Editing an antibody against a KOW domain protein

The target is a KOW domain-containing protein from Gammaproteobacteria, and the sequence used here may be just one domain of it.

Target sequence: MEKEFYEGNRSKTMPFVINDTVEITFGPAEGKLAVVISIDPNELSMSYLVEQGDGSGDLVIEAKHLKLI

The binder is an antibody Fv, made of heavy and light variable domains.

Starting design: VH: QVQLVQSGAEVKKPGSSVKVSCKASGYSLTNFYINWVRQAPGQGLEWIGQILLGDGKTNYNAKFQGRVTITVDKSTTTAYMELSSLRSEDTAVYFCAGNRKSKLLAFLSYWGQGTTVTVSS VL: DIQMTQSPSSLSASVGDRVTITCKASQDIGKLLAWYQQKPGKAPKFLIYYASYLQWGVPDRFSGSGSGTDFTLTISSLQPEDFATYFCQQYKSLPFTFGQGTKLEIK

Here is the predicted structure of the unmutated complex.
């Protein structure tokens, strides 16, 4: 799982990978662009740490609330 | 959040070299670029080159190719820029600036405080 | 290399004025353009990325537009804290290149 993410290998269980540009599609940050920088540090299933492009901070977001751009 | 902290001011003679450091702190820096950008007094910004912290691969502006070497110490997450054969026109503030490796968000979002390098006889 | 031509090089304006700064790329850069503000003695600070997205905390009087080769930064009602030098930067390809800057002075 972690190797797949850092090598950029997408799959059904790893829909987003390192350095992906995404749009947040739900919640207070809806509509913001972000970069996927890690899998969830707390290792919750199908969640990612993203860095918001506007500098407002990092967020853990579920894959279902991210859209690859 | 990523922070970039640079080494102090340098005064150099023509023909010598200068080496400026940029210590990065923050989360998930393997796919993070440190860029070097300089600004001569009263002038604009000039990109010198970059290094990817995770693998040490570099890209240089052709204008500086042959005089600049950018390196990284991965154990301290510190990038270095060495500029050789200094001339008076190399007098500038040298910034390090950081960006994530990203398709659409690779602008320079993090900046160090700058390092003044003065080249005088 | 992609050249960035910025205009004007300097501008004097009054508080409350609308100001527009333009940036032209020598090649199509899509929307891969950022705007930076720099105050004397300080590092540049990004204001706008991807041509039109504002940094967190930037007042909404700042806006960016454009795509391809022609881009604008607009300040709709100038405030005293907006005096600075403004730079555009393309980040489509290496080497990254900047406009030469626009020095905005408050009358």
């Amino acid at each position: 799982m972690e190797k797949e993410f850092y090598e950029g290998n997408r799959s059904k269980t790893m829909p987003f990978v390192i350095n992906d540009t995404v749009e947040i599609t739900f919640g207070p940050a809806e509509g913001k662009l972000a970069v996927v920088i890690s899998i969830d540090p707390n290792e919750l299933s199908m969640s990612y740490l993203v860095e918001q492009g506007d500098g407002s901070g990092d967020l853990v977001i579920e894959a279902k609330h991210l859209k690859l751009i | 959040q990523v922070q970039l902290v640079q080494s102090g001011a340098e005064v150099k003679k023509p023909g010598s070299s200068v080496k400026v450091s940029c210590k990065a702190s923050g989360y998930s820096l393997t796919n993070f670029y440190i860029n070097w950008v300089r600004q001569a007094p009263g002038q604009g910004l000039e990109w010198i080159g970059q290094i990817l912290l995770g693998d040490g691969k570099t890209n240089y502006n052709a204008k500086f190719q042959g005089r600049v070497t950018i390196t990284v110490d991965k154990s301290t997450t510190t990038a270095y820029m060495e500029l050789s054969s200094l001339r008076s026109e190399d007098t500038a503030v040298y910034f390090c600036a950081g960006n994530r490796k990203s398709k659409l968000l690779a602008f320079l979002s993090y900046w160090g405080q700058g390092t003044t390098v003065t080249v005088s006889s | 290399d992609i050249q960035m031509t910025q205009s004007p090089s300097s501008l004097s304006a009054s508080v409350g004025d609308r100001v527009t700064i333009t940036c032209k790329a020598s090649q199509d850069i899509g929307k891969l353009l950022a705007w930076y503000q720099q105050k004397p003695g300080k590092a540049p600070k990004f204001l706008i990325y991807y041509a039109s997205y504002l940094q967190w905390g930037v007042p909404d009087r700042f806006s960016g537009s454009g795509s391809g080769t022609d881009f604008t930064l607009t300040i709709s009602s100038l405030q005293p804290e907006d005096f600075a030098t403004y730079f555009c930067q393309q980040y489509k390809s290496l080497p990254f290149t900047f406009g030469q800057g626009t020095k905005l002075e408050i009358k």

Residues are numbered sequentially along each chain, not by an antibody scheme. The site on the target includes strands bearing the hydrophobic Leu33, Val35, Ile37 and Leu49, the polar Asn19, Thr21 and Ser38, and the acidic Glu51. It extends to a loop from Gly53 to Gly57, which carries Asp54, and to the terminal Ile69. Below, antibody residues are marked heavy or light.

All structures and outcomes here come from computation, not from laboratory measurement. Each trial edits the template, meaning the best design so far, and is compared with it.

1. What does heavy R100K/light Y53N do? Heavy Arg100, in CDR-H3, lies against the target's Val35 and Ile37 and forms a salt bridge with Glu51, while light Tyr53, in CDR-L2, rests on Leu33. The variant ranks far worse, and no reliable binding arrangement emerges. Lysine keeps the charge but lacks arginine's flat, multi-donor tip, and asparagine offers Leu33 no ring. Either loss could be responsible.

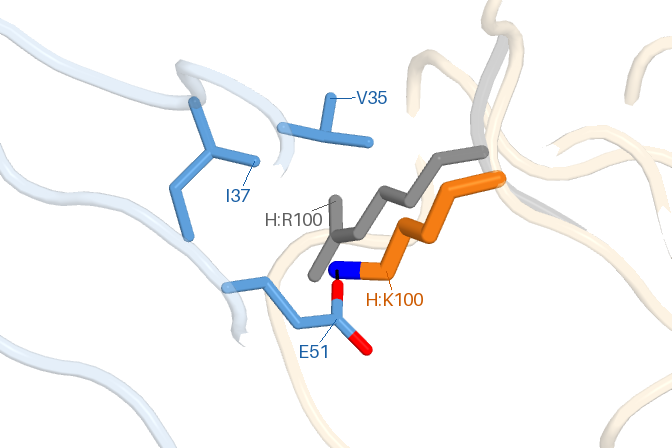
Heavy R100K is shown with the old side chain in gray, the new one in orange and the target's Val35, Ile37 and Glu51 in blue. In every panel, a dashed line is a polar contact in that particular model; the text follows the consensus of the predictions, so the two can differ.

2. How does the design fare with heavy S28G/Y110D? Heavy Ser28, in CDR-H1, touches the target's Ile37 and hydrogen-bonds to its backbone. Heavy Tyr110, in CDR-H3, leans on Glu51 and hydrogen-bonds to it. Predicted affinity is far lower, and the antibody cannot be placed with confidence. Aspartate may repel Glu51 and glycine may loosen CDR-H1, but the pair does not separate these effects.

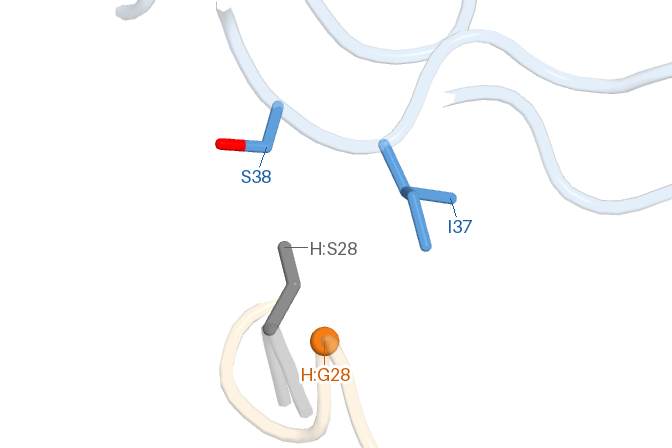
Heavy S28G is drawn beside the target's Ile37 and Ser38.

3. What follows from light Y49W alone? Light Tyr49, a framework residue, lies against the target's Gly53 and Asp54 and hydrogen-bonds to the Asp54 backbone. The result is expected to be a much weaker binder, with an uncertain position on the target. Tryptophan is still aromatic, but it is larger and lacks the hydroxyl, so it probably cannot reproduce tyrosine's fit against this loop.

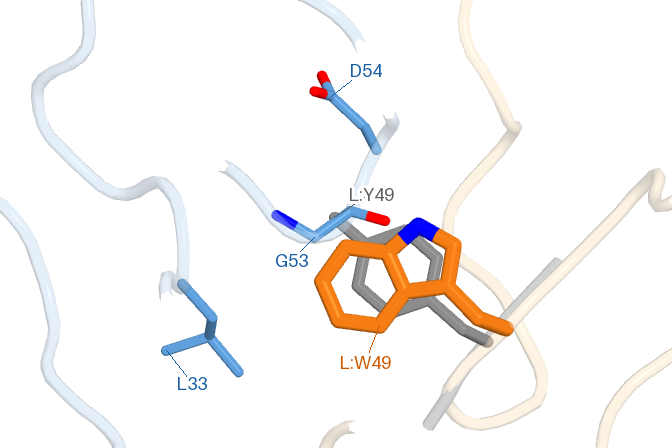
Light Y49W appears with the target's Leu33, Gly53 and Asp54.

4. What happens with heavy N31G? Heavy Asn31, in CDR-H1, contacts the target's Asn19 and shares a hydrogen bond with it. Predicted affinity decreases, and the modelled complex is too uncertain to read. Two amides can pair as donor and acceptor, so removing the side chain plausibly costs a useful polar contact.

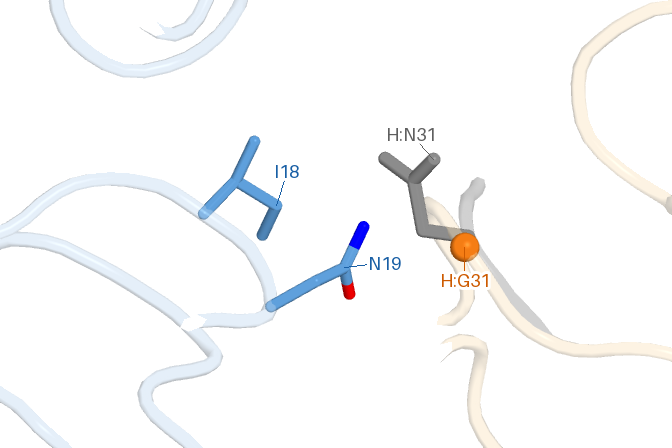
Heavy N31G is shown near the target's Ile18 and Asn19.

5. What about heavy N31L/S102N? Heavy Asn31 again starts out paired with the target's Asn19, and heavy Ser102, in CDR-H3, hydrogen-bonds to Thr21 and touches Val35. This design ranks worse. Heavy Leu31 contacts Ile18 and Asn19 but loses the hydrogen bond. Heavy Asn102 keeps serine's contacts and adds a bond to the Asn19 backbone, while heavy Lys101 trades its packing against Asn19 for a backbone hydrogen bond. Extra bonds evidently need not help. The lost amide at heavy 31 would fit trial 4, though the bulkier heavy 102 may also matter.

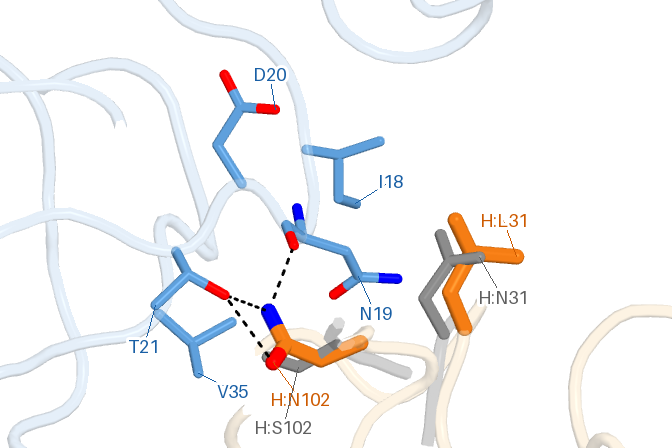
Heavy N31L/S102N is drawn with target residues including Ile18, Asn19, Thr21 and Val35.

6. What is the effect of heavy R100N by itself? Heavy Arg100 spans the target's Val35 and Ile37 and pairs with Glu51. With asparagine there, predicted affinity is much lower, and no trustworthy complex is found. This isolates the position: a short, neutral amide presumably can neither cover the hydrophobic pair nor replace the salt bridge.

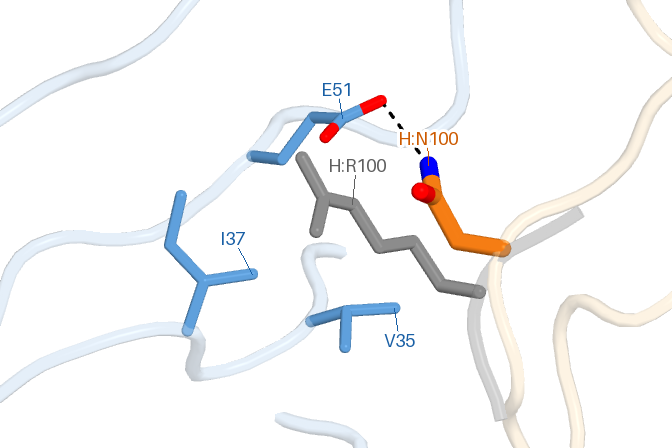
Heavy R100N is seen next to the target's Val35, Ile37 and Glu51.

7. Where does heavy S28F/K103R lead? Heavy Ser28 contacts the target's Ile37 and bonds to its backbone, while heavy Lys103, in CDR-H3, only grazes Asn19, Thr21 and Ile69. The variant is expected to be a stronger binder and becomes the template. Heavy Phe28 gives up the hydrogen bond but spreads over Ile37, Ser38 and Leu49, and heavy Arg103 bonds to the Ile69 backbone. Meanwhile heavy Tyr27 leaves Leu49, and heavy Gln1 loses a bond to the Gly55 backbone. Burying hydrophobic surface under a ring is a plausible source of the gain, but neither edit is tested alone.

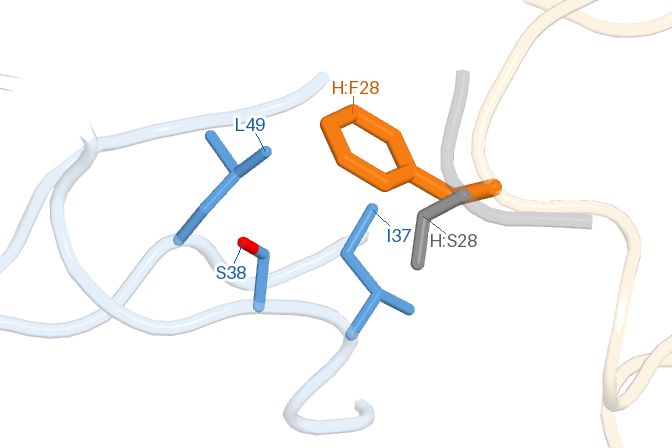
Heavy S28F is shown with the target's Ile37, Ser38 and Leu49.

8. What comes of heavy N99H/light S52T? Neither heavy Asn99, in CDR-H3, nor light Ser52, in CDR-L2, keeps up any contact with the target. The pair ranks better, so both edits join the template. The new residues also make no lasting contact, leaving the gain unexplained by the interface. An effect on loop shape is possible.

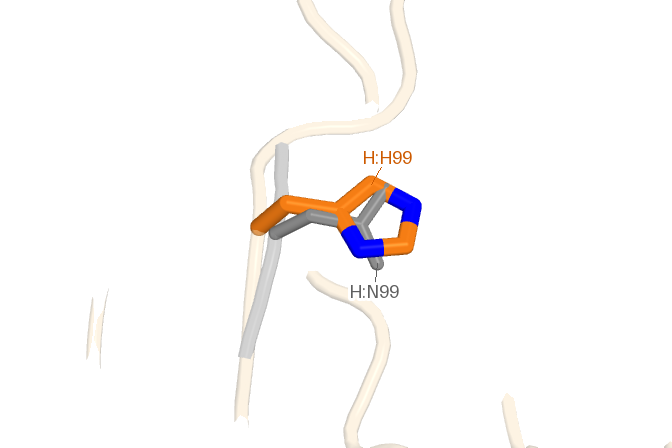
Heavy N99H is shown with no target residue close enough to draw.

9. How does heavy S102G/F107Y turn out? Heavy Ser102 bonds to the target's Thr21 and touches Val35, while heavy Phe107, also in CDR-H3, just brushes Gly53. Predicted affinity decreases sharply, and the antibody's placement becomes unreliable. Glycine removes a hydroxyl and adds flexibility, whereas tyrosine adds a hydroxyl that needs room and a partner. Either might unsettle the loop.

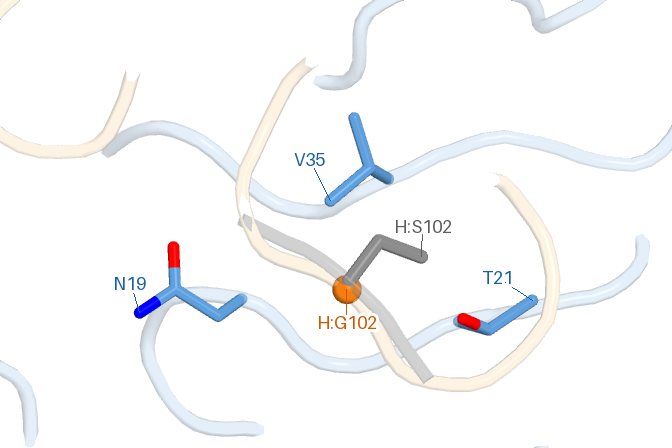
Heavy S102G appears beside the target's Asn19, Thr21 and Val35.

10. What does light Q55R change? Light Gln55, in CDR-L2, makes only glancing contact with the target's Asp54. Predicted affinity increases, and the edit is carried into the template. Light Arg55 stays just as peripheral, with no salt bridge seen. A positive charge near the acidic loop may help through longer-range attraction, although the contacts do not show this.

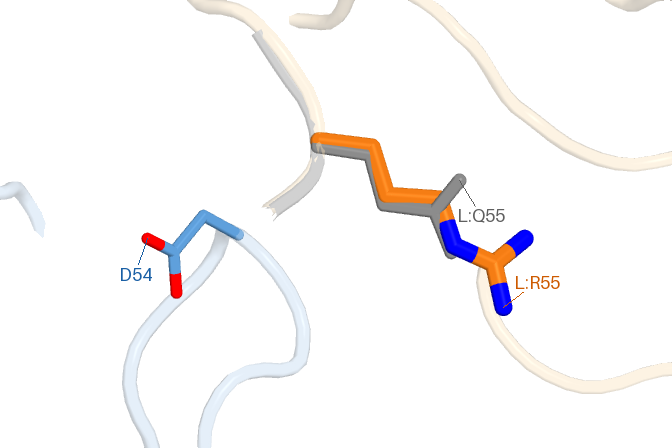
Light Q55R is drawn with the target's Asp54.

11. What results from heavy S102I/L105K? Heavy Ser102 sits by the target's Thr21 and Val35, and heavy Leu105, in CDR-H3, nestles against Thr21, Leu33, Ala34 and Val35. The design ranks far worse and yields no dependable complex. Isoleucine puts branched bulk where a hydroxyl bonded, and lysine brings charge to a largely hydrophobic patch. Both look like mismatches, and their shares are unknown.

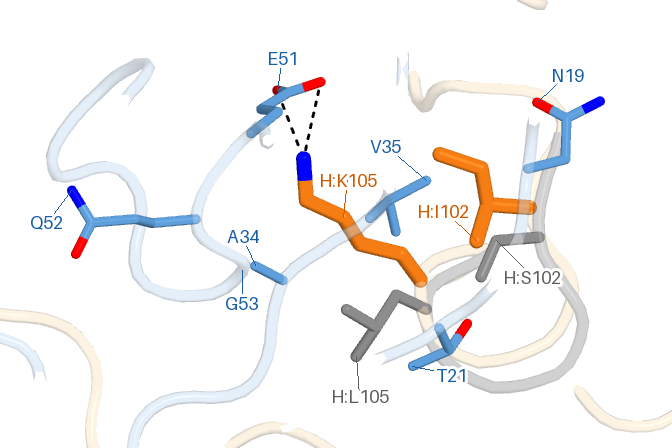
Heavy S102I/L105K is shown among target residues including Thr21, Ala34, Val35 and Glu51.

12. How does heavy T30N compare? Heavy Thr30 is in CDR-H1 but has no persistent contact with the target. Predicted affinity is about the same, and the template keeps threonine. Heavy Asn30 does not engage the target either, which probably explains why this polar exchange matters so little.

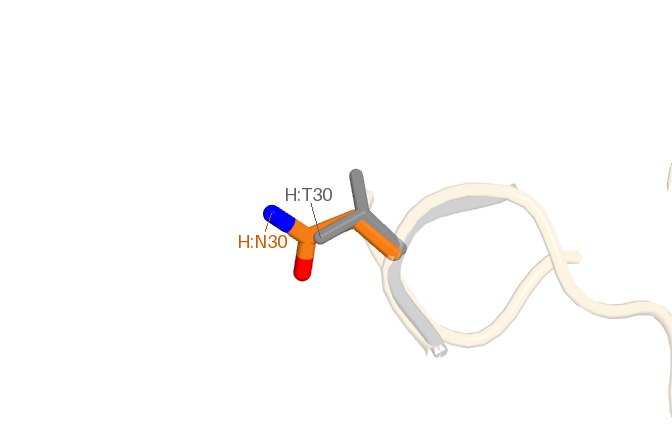
Heavy T30N is pictured with no target residue near enough to include.

13. What happens under heavy S102H/light W56L? Heavy Ser102 meets the target's Thr21 and Val35. Light Trp56, in CDR-L2, lies along Asp54 and Ser56 and makes a backbone-to-backbone hydrogen bond with Asp54. This is expected to be a far weaker binder, and how it would sit is unclear. Histidine may crowd serine's place, while leucine could keep the backbone bond but offers less surface than tryptophan. The cost cannot be assigned to one edit.

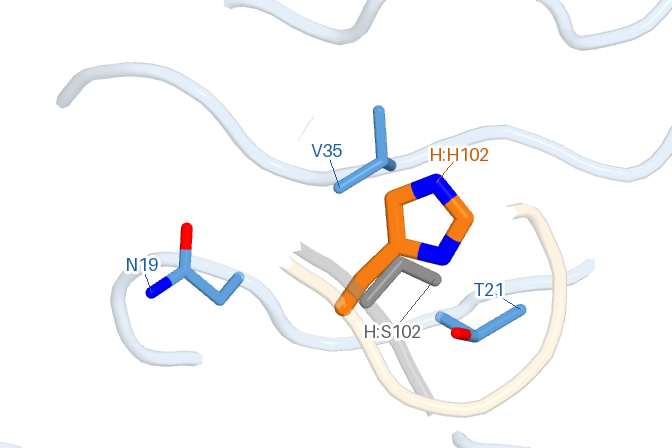
Heavy S102H is seen with the target's Asn19, Thr21 and Val35.

14. What is the outcome of heavy R100L/S102A? Heavy Arg100 covers the target's Val35 and Ile37 and pairs with Glu51, and heavy Ser102 bonds to Thr21 beside Val35. Predicted affinity is far lower. Heavy Leu100 still touches Val35 and Glu51 but loses Ile37 and the salt bridge, and heavy Ala102 keeps Val35 without the Thr21 bond. Packing also lapses between heavy Asn31 and Asn19, and between heavy Tyr110 and Glu51. Hydrophobic contact alone seems a poor substitute for the polar pairings.

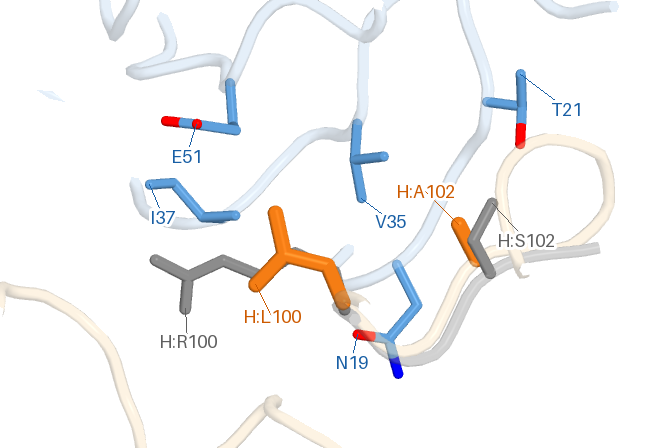
Heavy R100L/S102A is drawn with the target's Asn19, Thr21, Val35, Ile37 and Glu51.

15. What does heavy K101P/R103F bring? In CDR-H3, heavy Lys101 rests against the target's Asn19, while heavy Arg103 by now only skims Asn19, Thr21 and Ile69. The variant ranks far worse. Heavy Pro101 still contacts Asn19, heavy Phe103 grazes Thr21, and heavy Asn31 shifts its packing from Asn19 to Ile18. Such modest changes hardly explain the drop. Proline may strain the loop, or losing both positive charges may matter against an acidic target.

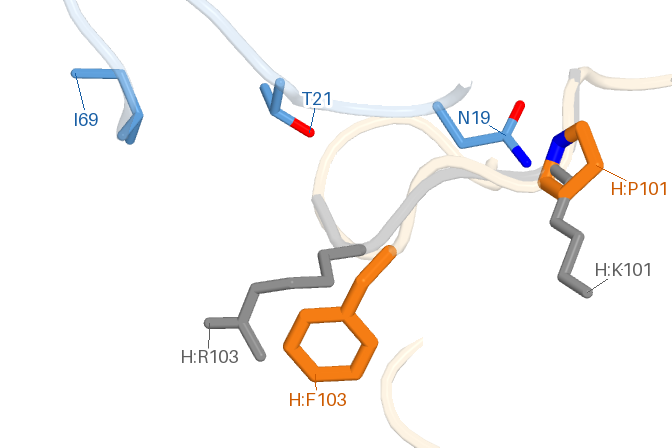
Heavy K101P/R103F is shown near the target's Asn19, Thr21 and Ile69.

The best design overall is the template from trial 10, carrying heavy S28F/N99H/K103R and light S52T/Q55R. It ranks far better than the start, and its interface is predicted with confidence.

Final design: VH: QVQLVQSGAEVKKPGSSVKVSCKASGYFLTNFYINWVRQAPGQGLEWIGQILLGDGKTNYNAKFQGRVTITVDKSTTTAYMELSSLRSEDTAVYFCAGHRKSRLLAFLSYWGQGTTVTVSS VL: DIQMTQSPSSLSASVGDRVTITCKASQDIGKLLAWYQQKPGKAPKFLIYYATYLRWGVPDRFSGSGSGTDFTLTISSLQPEDFATYFCQQYKSLPFTFGQGTKLEIK

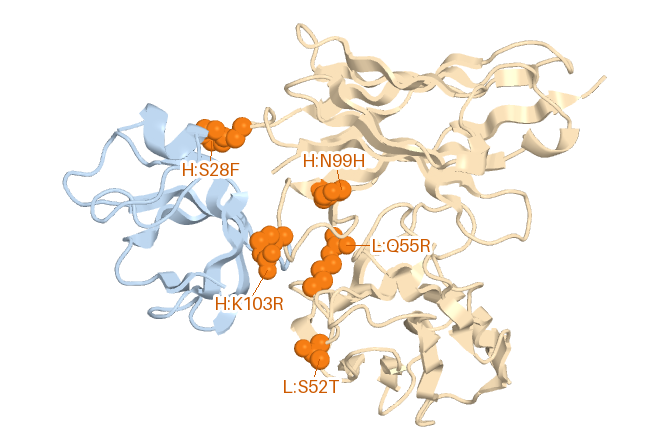
The whole final complex is shown with the target in pale blue, the binder in pale orange and the side chains that differ from the start as orange spheres.

On the target's strands, the predictions favor hydrophobic cover combined with precise polar partners. Heavy Arg100 supplies both, crossing Val35 and Ile37 to reach Glu51, which also bonds to heavy Tyr110. The best design keeps a small hydroxyl at heavy 102 for Thr21, a leucine at heavy 105 for Leu33 through Val35, and an amide at heavy 31 for Asn19. It adds a ring at heavy 28 over Ile37 and Leu49. Heavy Leu104 meets Thr21 and Ile69, and light Tyr50 and Tyr53 cover Leu33.

At the Asp54 loop, the predictions favor keeping the aromatic light Tyr49 and Trp56, with arginine nearby at light 55. The clearest changes to avoid are a short, neutral residue at heavy 100, tryptophan at light 49 and glycine at heavy 31. Paired edits give less certain warnings against replacing heavy Ser102, putting an acid beside Glu51, charging heavy 105, or swapping the basic heavy 101 and 103 for proline and phenylalanine.